Side-chain replacements in a nanobody directed at a CDGSH iron-binding protein

The target is an iron-binding zinc finger CDGSH type domain-containing protein from Gemmatimonadetes: MTANGCIVHCGGDGPLLVRSPLRVRTAGAEDGIAKPKAALCRCGKSANKPFCDGAHRDIEFRAAGPIDTSRATSESESESEAAAPSGEEAGEAVVTAHANGPLHFDGVVEISGEGHEGSARFRQPWLCRCGASSNKPFCDGSHKEIGFEAEGL

The starting binder is a nanobody (VHH): QVQLQESGGGLVQPGGSLRLSCAASGDISSIYTMGWYRQAPGHQRELVAVKYSGGYTFYTESVKGRFTISRDNARKMVYLQMNSLKPEDTAVYYCNAEDDNFYYYNSEDYDYWGQGTQVTVSS

Predicted starting complex, target first:
């Protein structure tokens, strides 16, 4: 993996916007679908999971609150500086959509969101796609409580 | 509206080199990624290399160290230098551009594609 990890922006009351190269592993694509960017469903209602199809607008999905940074990785000034340089090769994040469960990101993920200044980095995060987490964008197990059903690996 | 036209494909022996060019016309100011996909007979189209507007590059694993993508914004060109070519690189290569938006609903084709250029690697 290059010094620049996966970049995810939580688009307000919308999908997870991955602005960096990724490979999406899901049912029927166990080796993954390579994409230069992607919008991933986190509202639980896309008919094209794990990808967003706009359903979040139809159900008035809400993702209120700041991003919980208590589990953010601590990084040295050197590592942070290396993560920023223009022109470097980007690594490919591997994202796995787990059956009836969350998205797992293999690597270091920089997460930002509307209403949150700056960004924070997380190692191997588990991100909600069921729409019900109380700690969005992170999985908190709510998919089990609501009986979330979605194909995955 | 962005239109893309590839050139530079051809027949080459294993170990040889080719340089693909993609000329863009129209307004490219909103383009976030420009890059190359390829499609071999009987296979799905696959991502090969991407140049992001922020300066980052991406290469699929099978071409790392052999292919180099570059972009000349003044000339509205993107290039793929392909060295150490292998028979497995045989495919139609497509130039692609994506703008800065994410299109989720009523998916219309907001990607821009060239018509493709054939690369054949055989002895």
């Amino acid at each position: 993996m290059t010094a620049n990890g996966c970049i995810v922006h939580c688009g307000g009351d919308g999908p997870l916007l991955v602005r960096s190269p990724l490979r999406v592993r899901t049912a029927g694509a166990e080796d993954g679908i390579a994409k230069p960017k992607a919008a991933l469903c986190r509202c639980g209602k896309s008919a094209n999971k794990p990808f967003c199809d706009g359903a979040h607008r139809d159900i008035e999905f809400r993702a209120a609150g700041p991003i919980d940074t208590s589990r953010a990785t601590s990084e040295s000034e050197s590592e942070s500086e290396a993560a920023a340089p223009s022109g470097e090769e980007a690594g490919e994040a591997v994202v796995t959509a787990h059956a009836n469960g969350p998205l797992h990101f293999d690597g270091v993920v920089e997460i930002s969101g509307e209403g949150h200044e700056g960004s924070a980095r997380f190692r191997q995060p588990w991100l909600c796609r069921c729409g019900a987490s109380s700690n969005k964008p992170f999985c908190d197990g709510s998919h089990k409580e609501i009986g979330f059903e979605a194909e995955g690996l | 509206q962005v239109q893309l036209q590839e050139s530079g494909g051809g027949l080459v022996q294993p170990g040889g080199s080719l340089r693909l060019s993609c000329a863009a016309s129209g307004d490219i100011s909103s383009i976030y990624t420009m890059g190359w996909y390829r499609q071999a007979p009987g296979h799905q189209r696959e991502l090969v290399a991407v140049k992001y507007s922020g300066g980052y590059t991406f290469y699929t694993e099978s071409v790392k160290g052999r292919f180099t993508i570059s972009r000349d914004n003044a000339r509205k060109m993107v290039y793929l230098q392909m060295n150490s070519l292998k028979p497995e690189d045989t495919a139609v290569y497509y130039c692609n551009a994506e703008d800065d938006n994410f299109y989720y609903y009523n998916s219309e084709d907001y990607d821009y594609w060239g018509q493709g250029t054939q690369v054949t690697v055989s002895s």

Numbering is sequential along each chain and follows no antibody scheme. All structures and binding outcomes described here come from computation, and none has been measured.

The site consists mostly of loops. In the starting complex, the binder's framework residue L47 and CDR2 residues V50, Y52 and F58 cover target prolines P21 and P36, while the CDR2 backbone pairs with target E88 and A90. CDR1 and CDR3 meet the target's basic residues R19 and K37. Each round modifies the best design so far, called the incumbent.

Round 1 introduces Y56L+N101D, which is predicted to bind better and becomes the incumbent. In CDR2, Y56 rests against target A90, whereas leucine only grazes target E88. In CDR3, residue 101 keeps its backbone hydrogen bond to target K37. An acid may suit that basic neighborhood, but the contacts show no clear gain, and neither replacement can be credited alone.

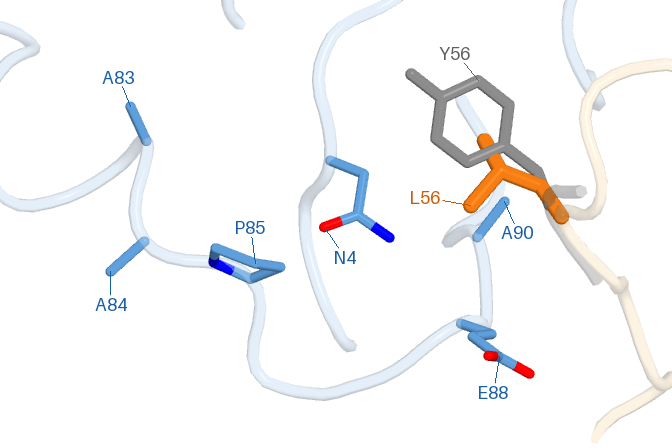
Y56L near target P85, E88 and A90, with the old side chain in gray, the new one in orange and target residues in blue. In every panel, a dashed line is a polar contact in that particular model; the description keeps to bonds found in a majority of the models.

In round 2, Y52R is expected to be a far weaker binder and is discarded. The CDR2 tyrosine lies against target S20, P21 and P36 and hydrogen-bonds to the backbone of P36. With arginine, the binder cannot be placed reliably. Aromatic rings stack well on proline, and a flexible cation is probably a poor substitute.

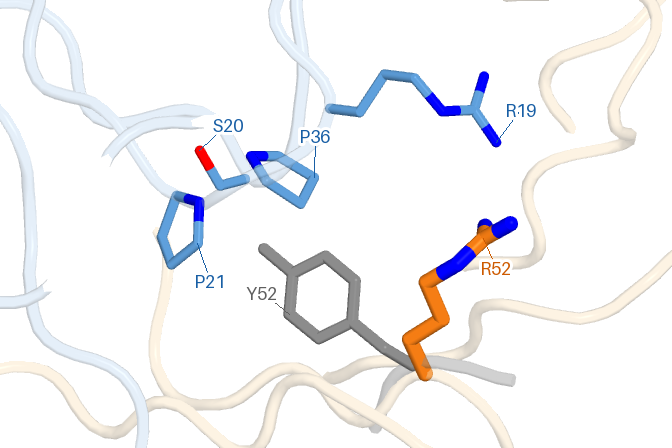
Y52R laid onto the earlier design's pose, with target R19, S20, P21 and P36.

Round 3 combines G55I+T57A+Y59P+D101G and is predicted to bind far worse. In the incumbent, G55 brushes target E88, T57 pairs its backbone with target E88 and A90, Y59 contacts target E89, and the D101 backbone bonds to target K37. The variant has no dependable pose. Exchanging glycines and adding proline may disturb the backbone, though no single cause can be identified.

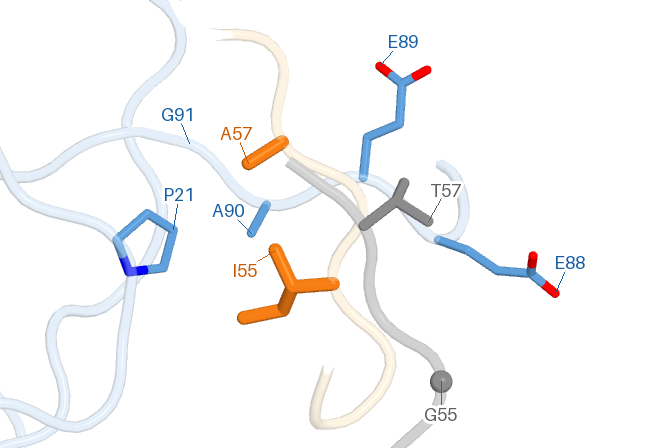
G55I and T57A laid onto the earlier design's pose, beside target P21 and E88 to G91.

Y105M, in round 4, is predicted to bind about as well as the incumbent, which stays. The CDR3 tyrosine has only marginal contact with target K35 and C52. In a shifted pose, methionine bonds through its backbone to target R57, and binder G55 pairs with target G87. Losses at target K37 and A39 may cancel these gains.

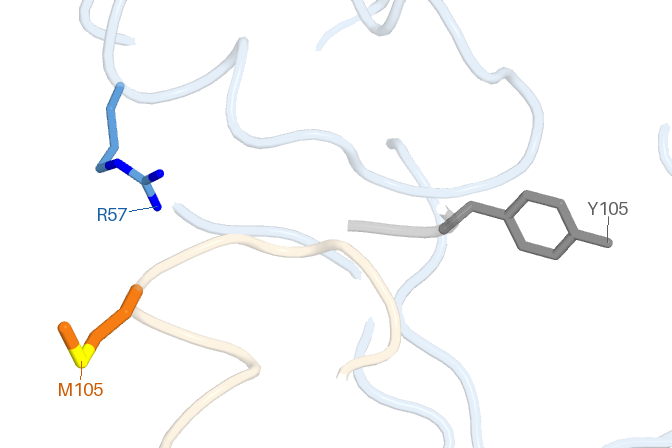
Y105M beside target R57, with the old binder laid onto the new pose.

Round 5 brings L56T+E98N+D99L+N106D, which is expected to be a stronger binder, and all four replacements are carried forward. The pose shifts. Where leucine hardly reached the target, the small, polar T56 hydrogen-bonds to the backbone of target P85 and G87 and sits against P85, E89 and A90. Binder Y32 and Y52 also reach this loop.

In CDR3, D106 exchanges a faint contact with target N48 for a salt bridge to target R57. Binder N98 still touches target K37 but lacks the former salt bridge, and L99 loses a backbone hydrogen bond to that lysine. The gains plausibly outweigh these losses, although the benefit belongs to the whole set.

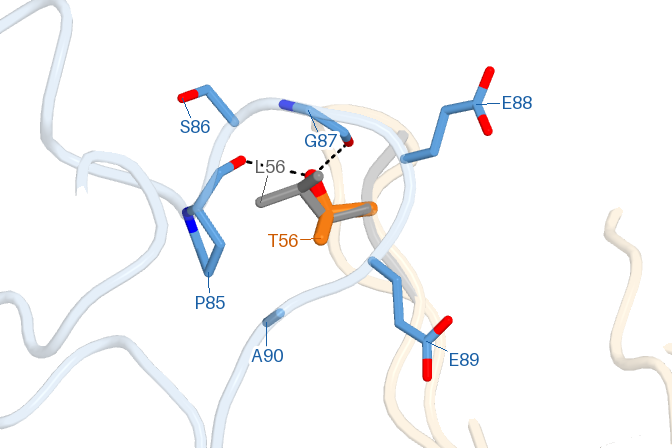
L56T with the target segment from P85 to A90.

In round 6, V50L is expected to hurt greatly and is rejected. Both side chains contact target P36 from CDR2, but with leucine, binder L47 leaves target K35, Y52 leaves target S20, and N98 moves from target K37 to P36. The position appears too tight for even one extra carbon.

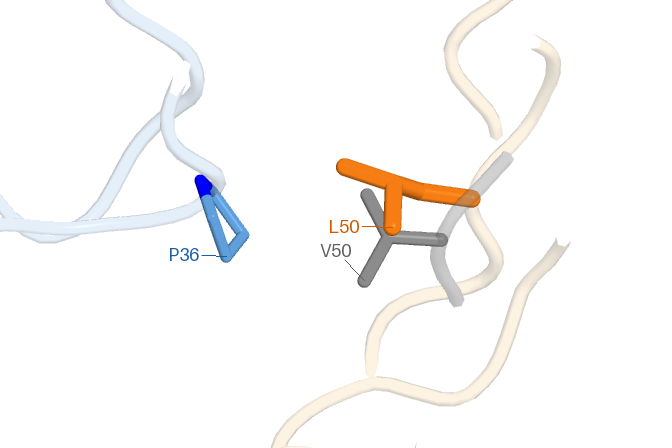
V50L beside target P36.

S107L leaves predicted binding about the same in round 7 and is not kept. The CDR3 serine skims target C52, while leucine lies across target C52, D53 and G54. The salt bridge from binder D106 to target R57 disappears, perhaps offsetting the added packing.

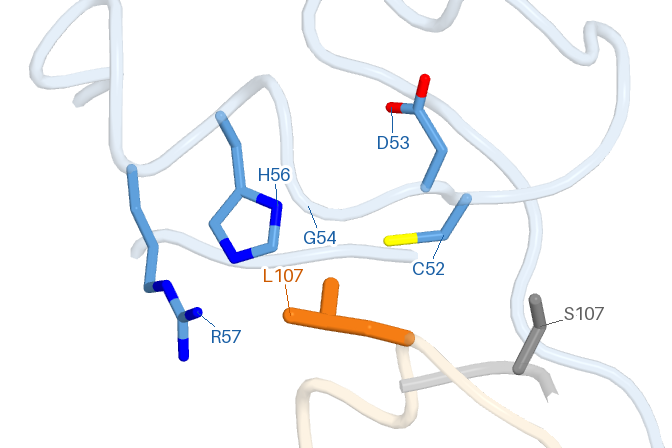
S107L with target C52, D53, G54, H56 and R57.

Round 8 tests F58I+Y104E, which is predicted to bind far worse. Binder F58 spans target P21 and E92, while Y104 in CDR3 by now has no persistent contact. No reliable pose emerges for the variant. Losing the ring against the proline is a plausible cause, but the new charge could also contribute.

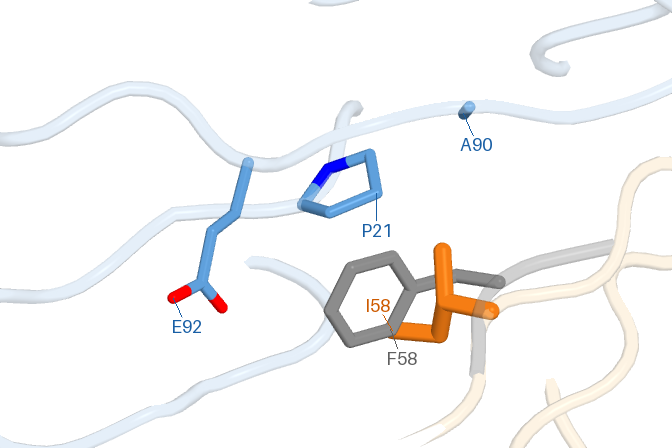
F58I with target P21, A90 and E92.

With Y32E+F102Q, round 9 yields what is expected to be a much weaker binder. Y32 in CDR1 hydrogen-bonds to the backbone of target R19 and contacts R19, K37 and A84, whereas glutamate scarcely reaches K37. In CDR3, glutamine retains none of phenylalanine's packing against target H9, R19 and A83. The pose shifts, and binder Y52 and T56 both let go of target P85.

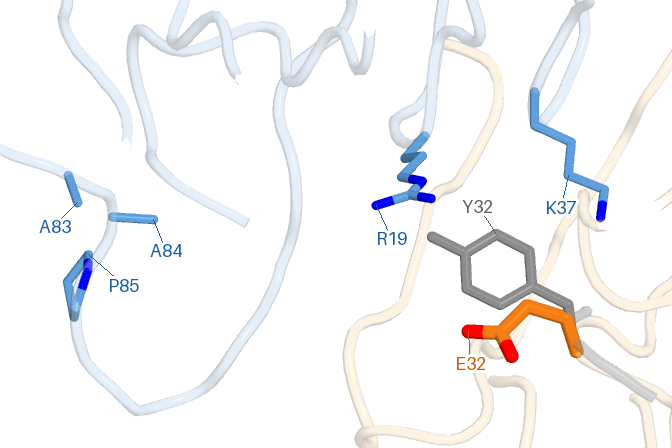
Y32E with target R19, K37 and A83 to P85.

Round 10, Y52I+D101H, is predicted to bind far worse. Isoleucine keeps contact with target S20 but loses P21, P36, P85 and the tyrosine's hydrogen bond. In the altered pose, binder residue 101 trades a slight touch on target L17 for a backbone bond to target K37. Read alongside round 2, this suggests that losing Y52 is the main cost.

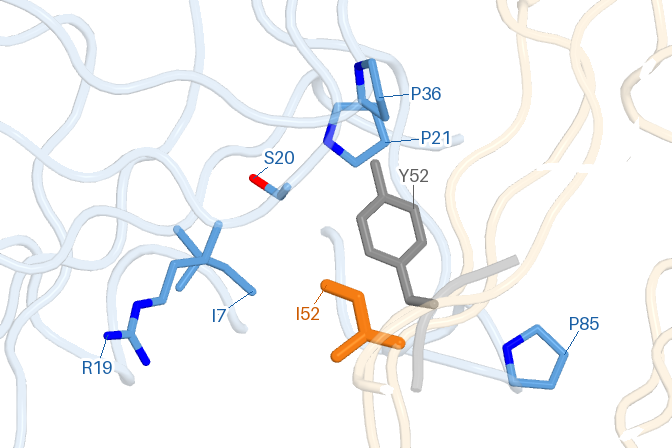
Y52I with target R19, S20, P21, P36 and P85.

In round 11, F102N is expected neither to help nor to hurt appreciably, so the incumbent stands. The ring's packing against target H9, R19 and A83 gives way to glancing contacts with target L17 and K37. This ring therefore seems dispensable, which points toward Y32E as the problem in round 9, although glutamine and asparagine need not behave alike.

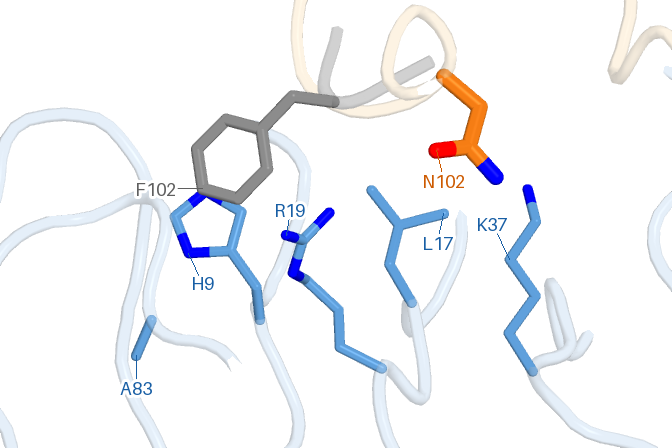
F102N with target H9, L17, R19, K37 and A83.

Round 12 makes the replacement D111E, which is predicted to bind better and gives the new incumbent. Neither acid at this CDR3 position has a lasting contact with the target, so the contacts do not explain the improvement.

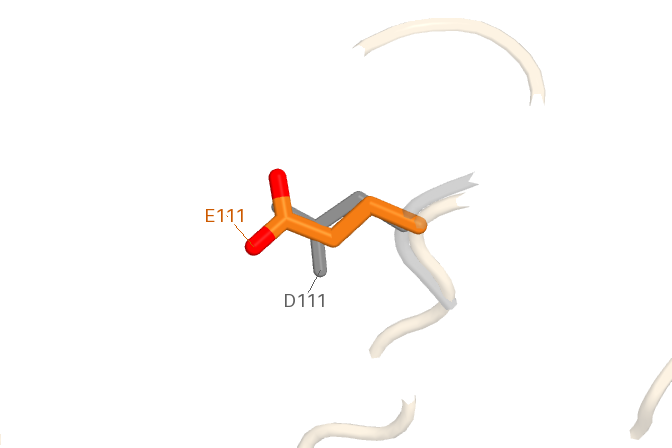
D111E, with no target residue close enough to be drawn.

T56E, in round 13, is expected to hurt severely. Glutamate touches target M1 and E88 but lacks threonine's hydrogen bonds to the backbone of target P85 and G87. Binder Y32 also loses target A84, and Y52 loses target S20 and P85. A longer side chain with no hydroxyl to donate probably fits this loop poorly, and its charge may be unwelcome near target E88 and E89.

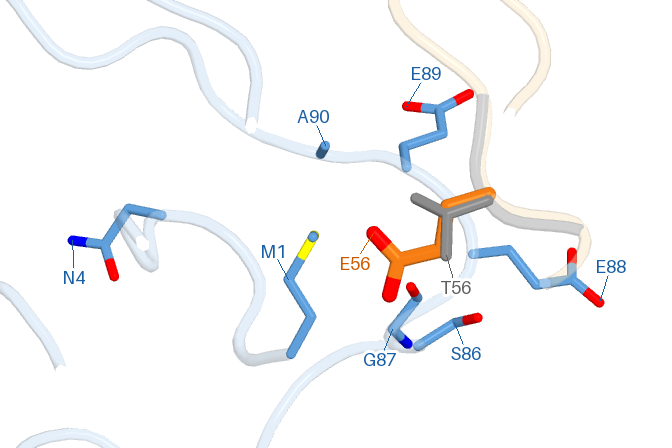
T56E with target M1, N4 and S86 to A90.

Round 14 pairs Y32D+T56I, is predicted to bind worse, and is set aside. Aspartate forms a salt bridge to target K37 in place of the tyrosine's packing and hydrogen bond, and binder D100 loses its salt bridge to target R19. Isoleucine contacts target M1, E88 and A90. It is branched like threonine but cannot make the hydroxyl's bonds, so either replacement could account for the decline.

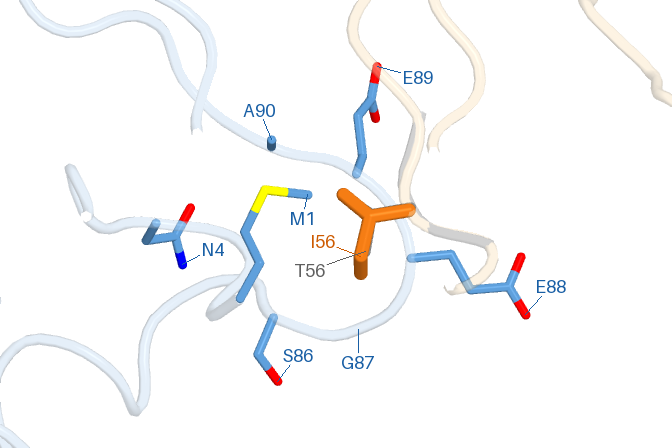
T56I with target M1, N4 and S86 to A90.

In round 15, S53N+T56E+F58Y+Y110D is expected to be a weaker binder and is not adopted. Binder residue 53 has no stable contact in either form, and E56 again forfeits the loop hydrogen bonds, resting on target M1. Binder Y58 keeps the ring's packing and adds a hydrogen bond to target E92, while the previously unengaged position 110 gains a salt bridge to target K37. These additions may explain why the loss is smaller than with T56E alone.

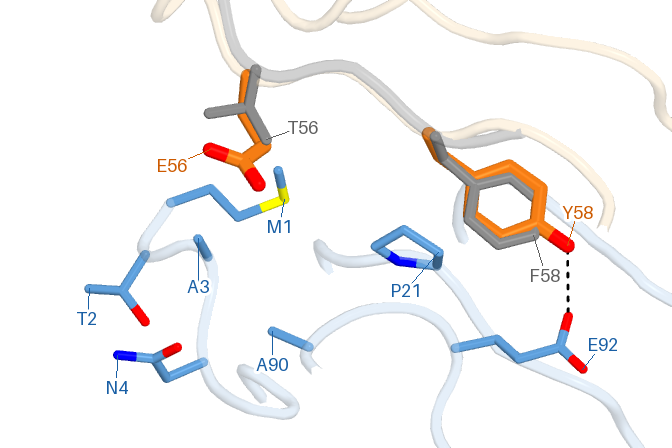
T56E and F58Y with target M1 to N4, P21, A90 and E92.

The best design is the incumbent from round 12. It carries Y56T+E98N+D99L+N101D+N106D+D111E relative to the start, has a confidently modelled interface, and is predicted to bind far better than the starting nanobody: QVQLQESGGGLVQPGGSLRLSCAASGDISSIYTMGWYRQAPGHQRELVAVKYSGGTTFYTESVKGRFTISRDNARKMVYLQMNSLKPEDTAVYYCNANLDDFYYYDSEDYEYWGQGTQVTVSS

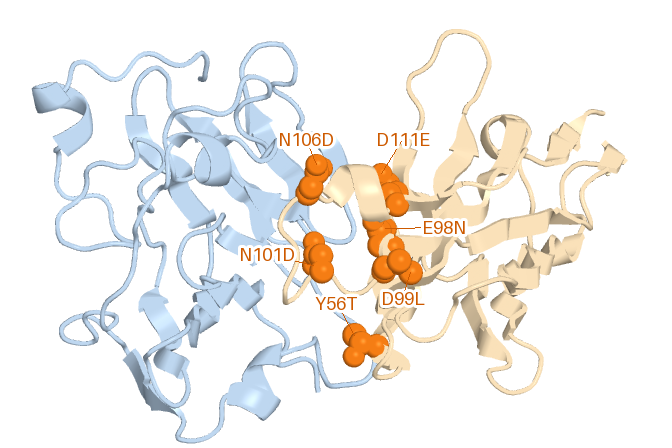
The whole final complex, with the target in pale blue, the binder in pale orange and side chains that differ from the start as orange spheres.

For this target, the predictions favor a binder that covers P21 and P36 with a closely fitted surface: tyrosine at binder position 52, valine at 50 and probably an aromatic ring at 58, with L47 alongside. Against the target loop from P85 to A90, they favor a small hydrogen-bond donor, threonine, at binder position 56, next to the backbone pairing of T57. Around target R19 and K37, the favored design places tyrosine at binder position 32 and salt-bridging aspartates at 100 and 101. Glutamate is preferred at 111, for no evident structural reason.

Binder positions 102, 105 and 107 each tolerate the single replacement tried there. The predictions argue against removing the ring at 52, enlarging 50 or placing glutamate at 56. Less directly, since these changes come only in combination, they also disfavor an acid at 32, isoleucine at 56 or 58, and disturbance of the CDR2 backbone.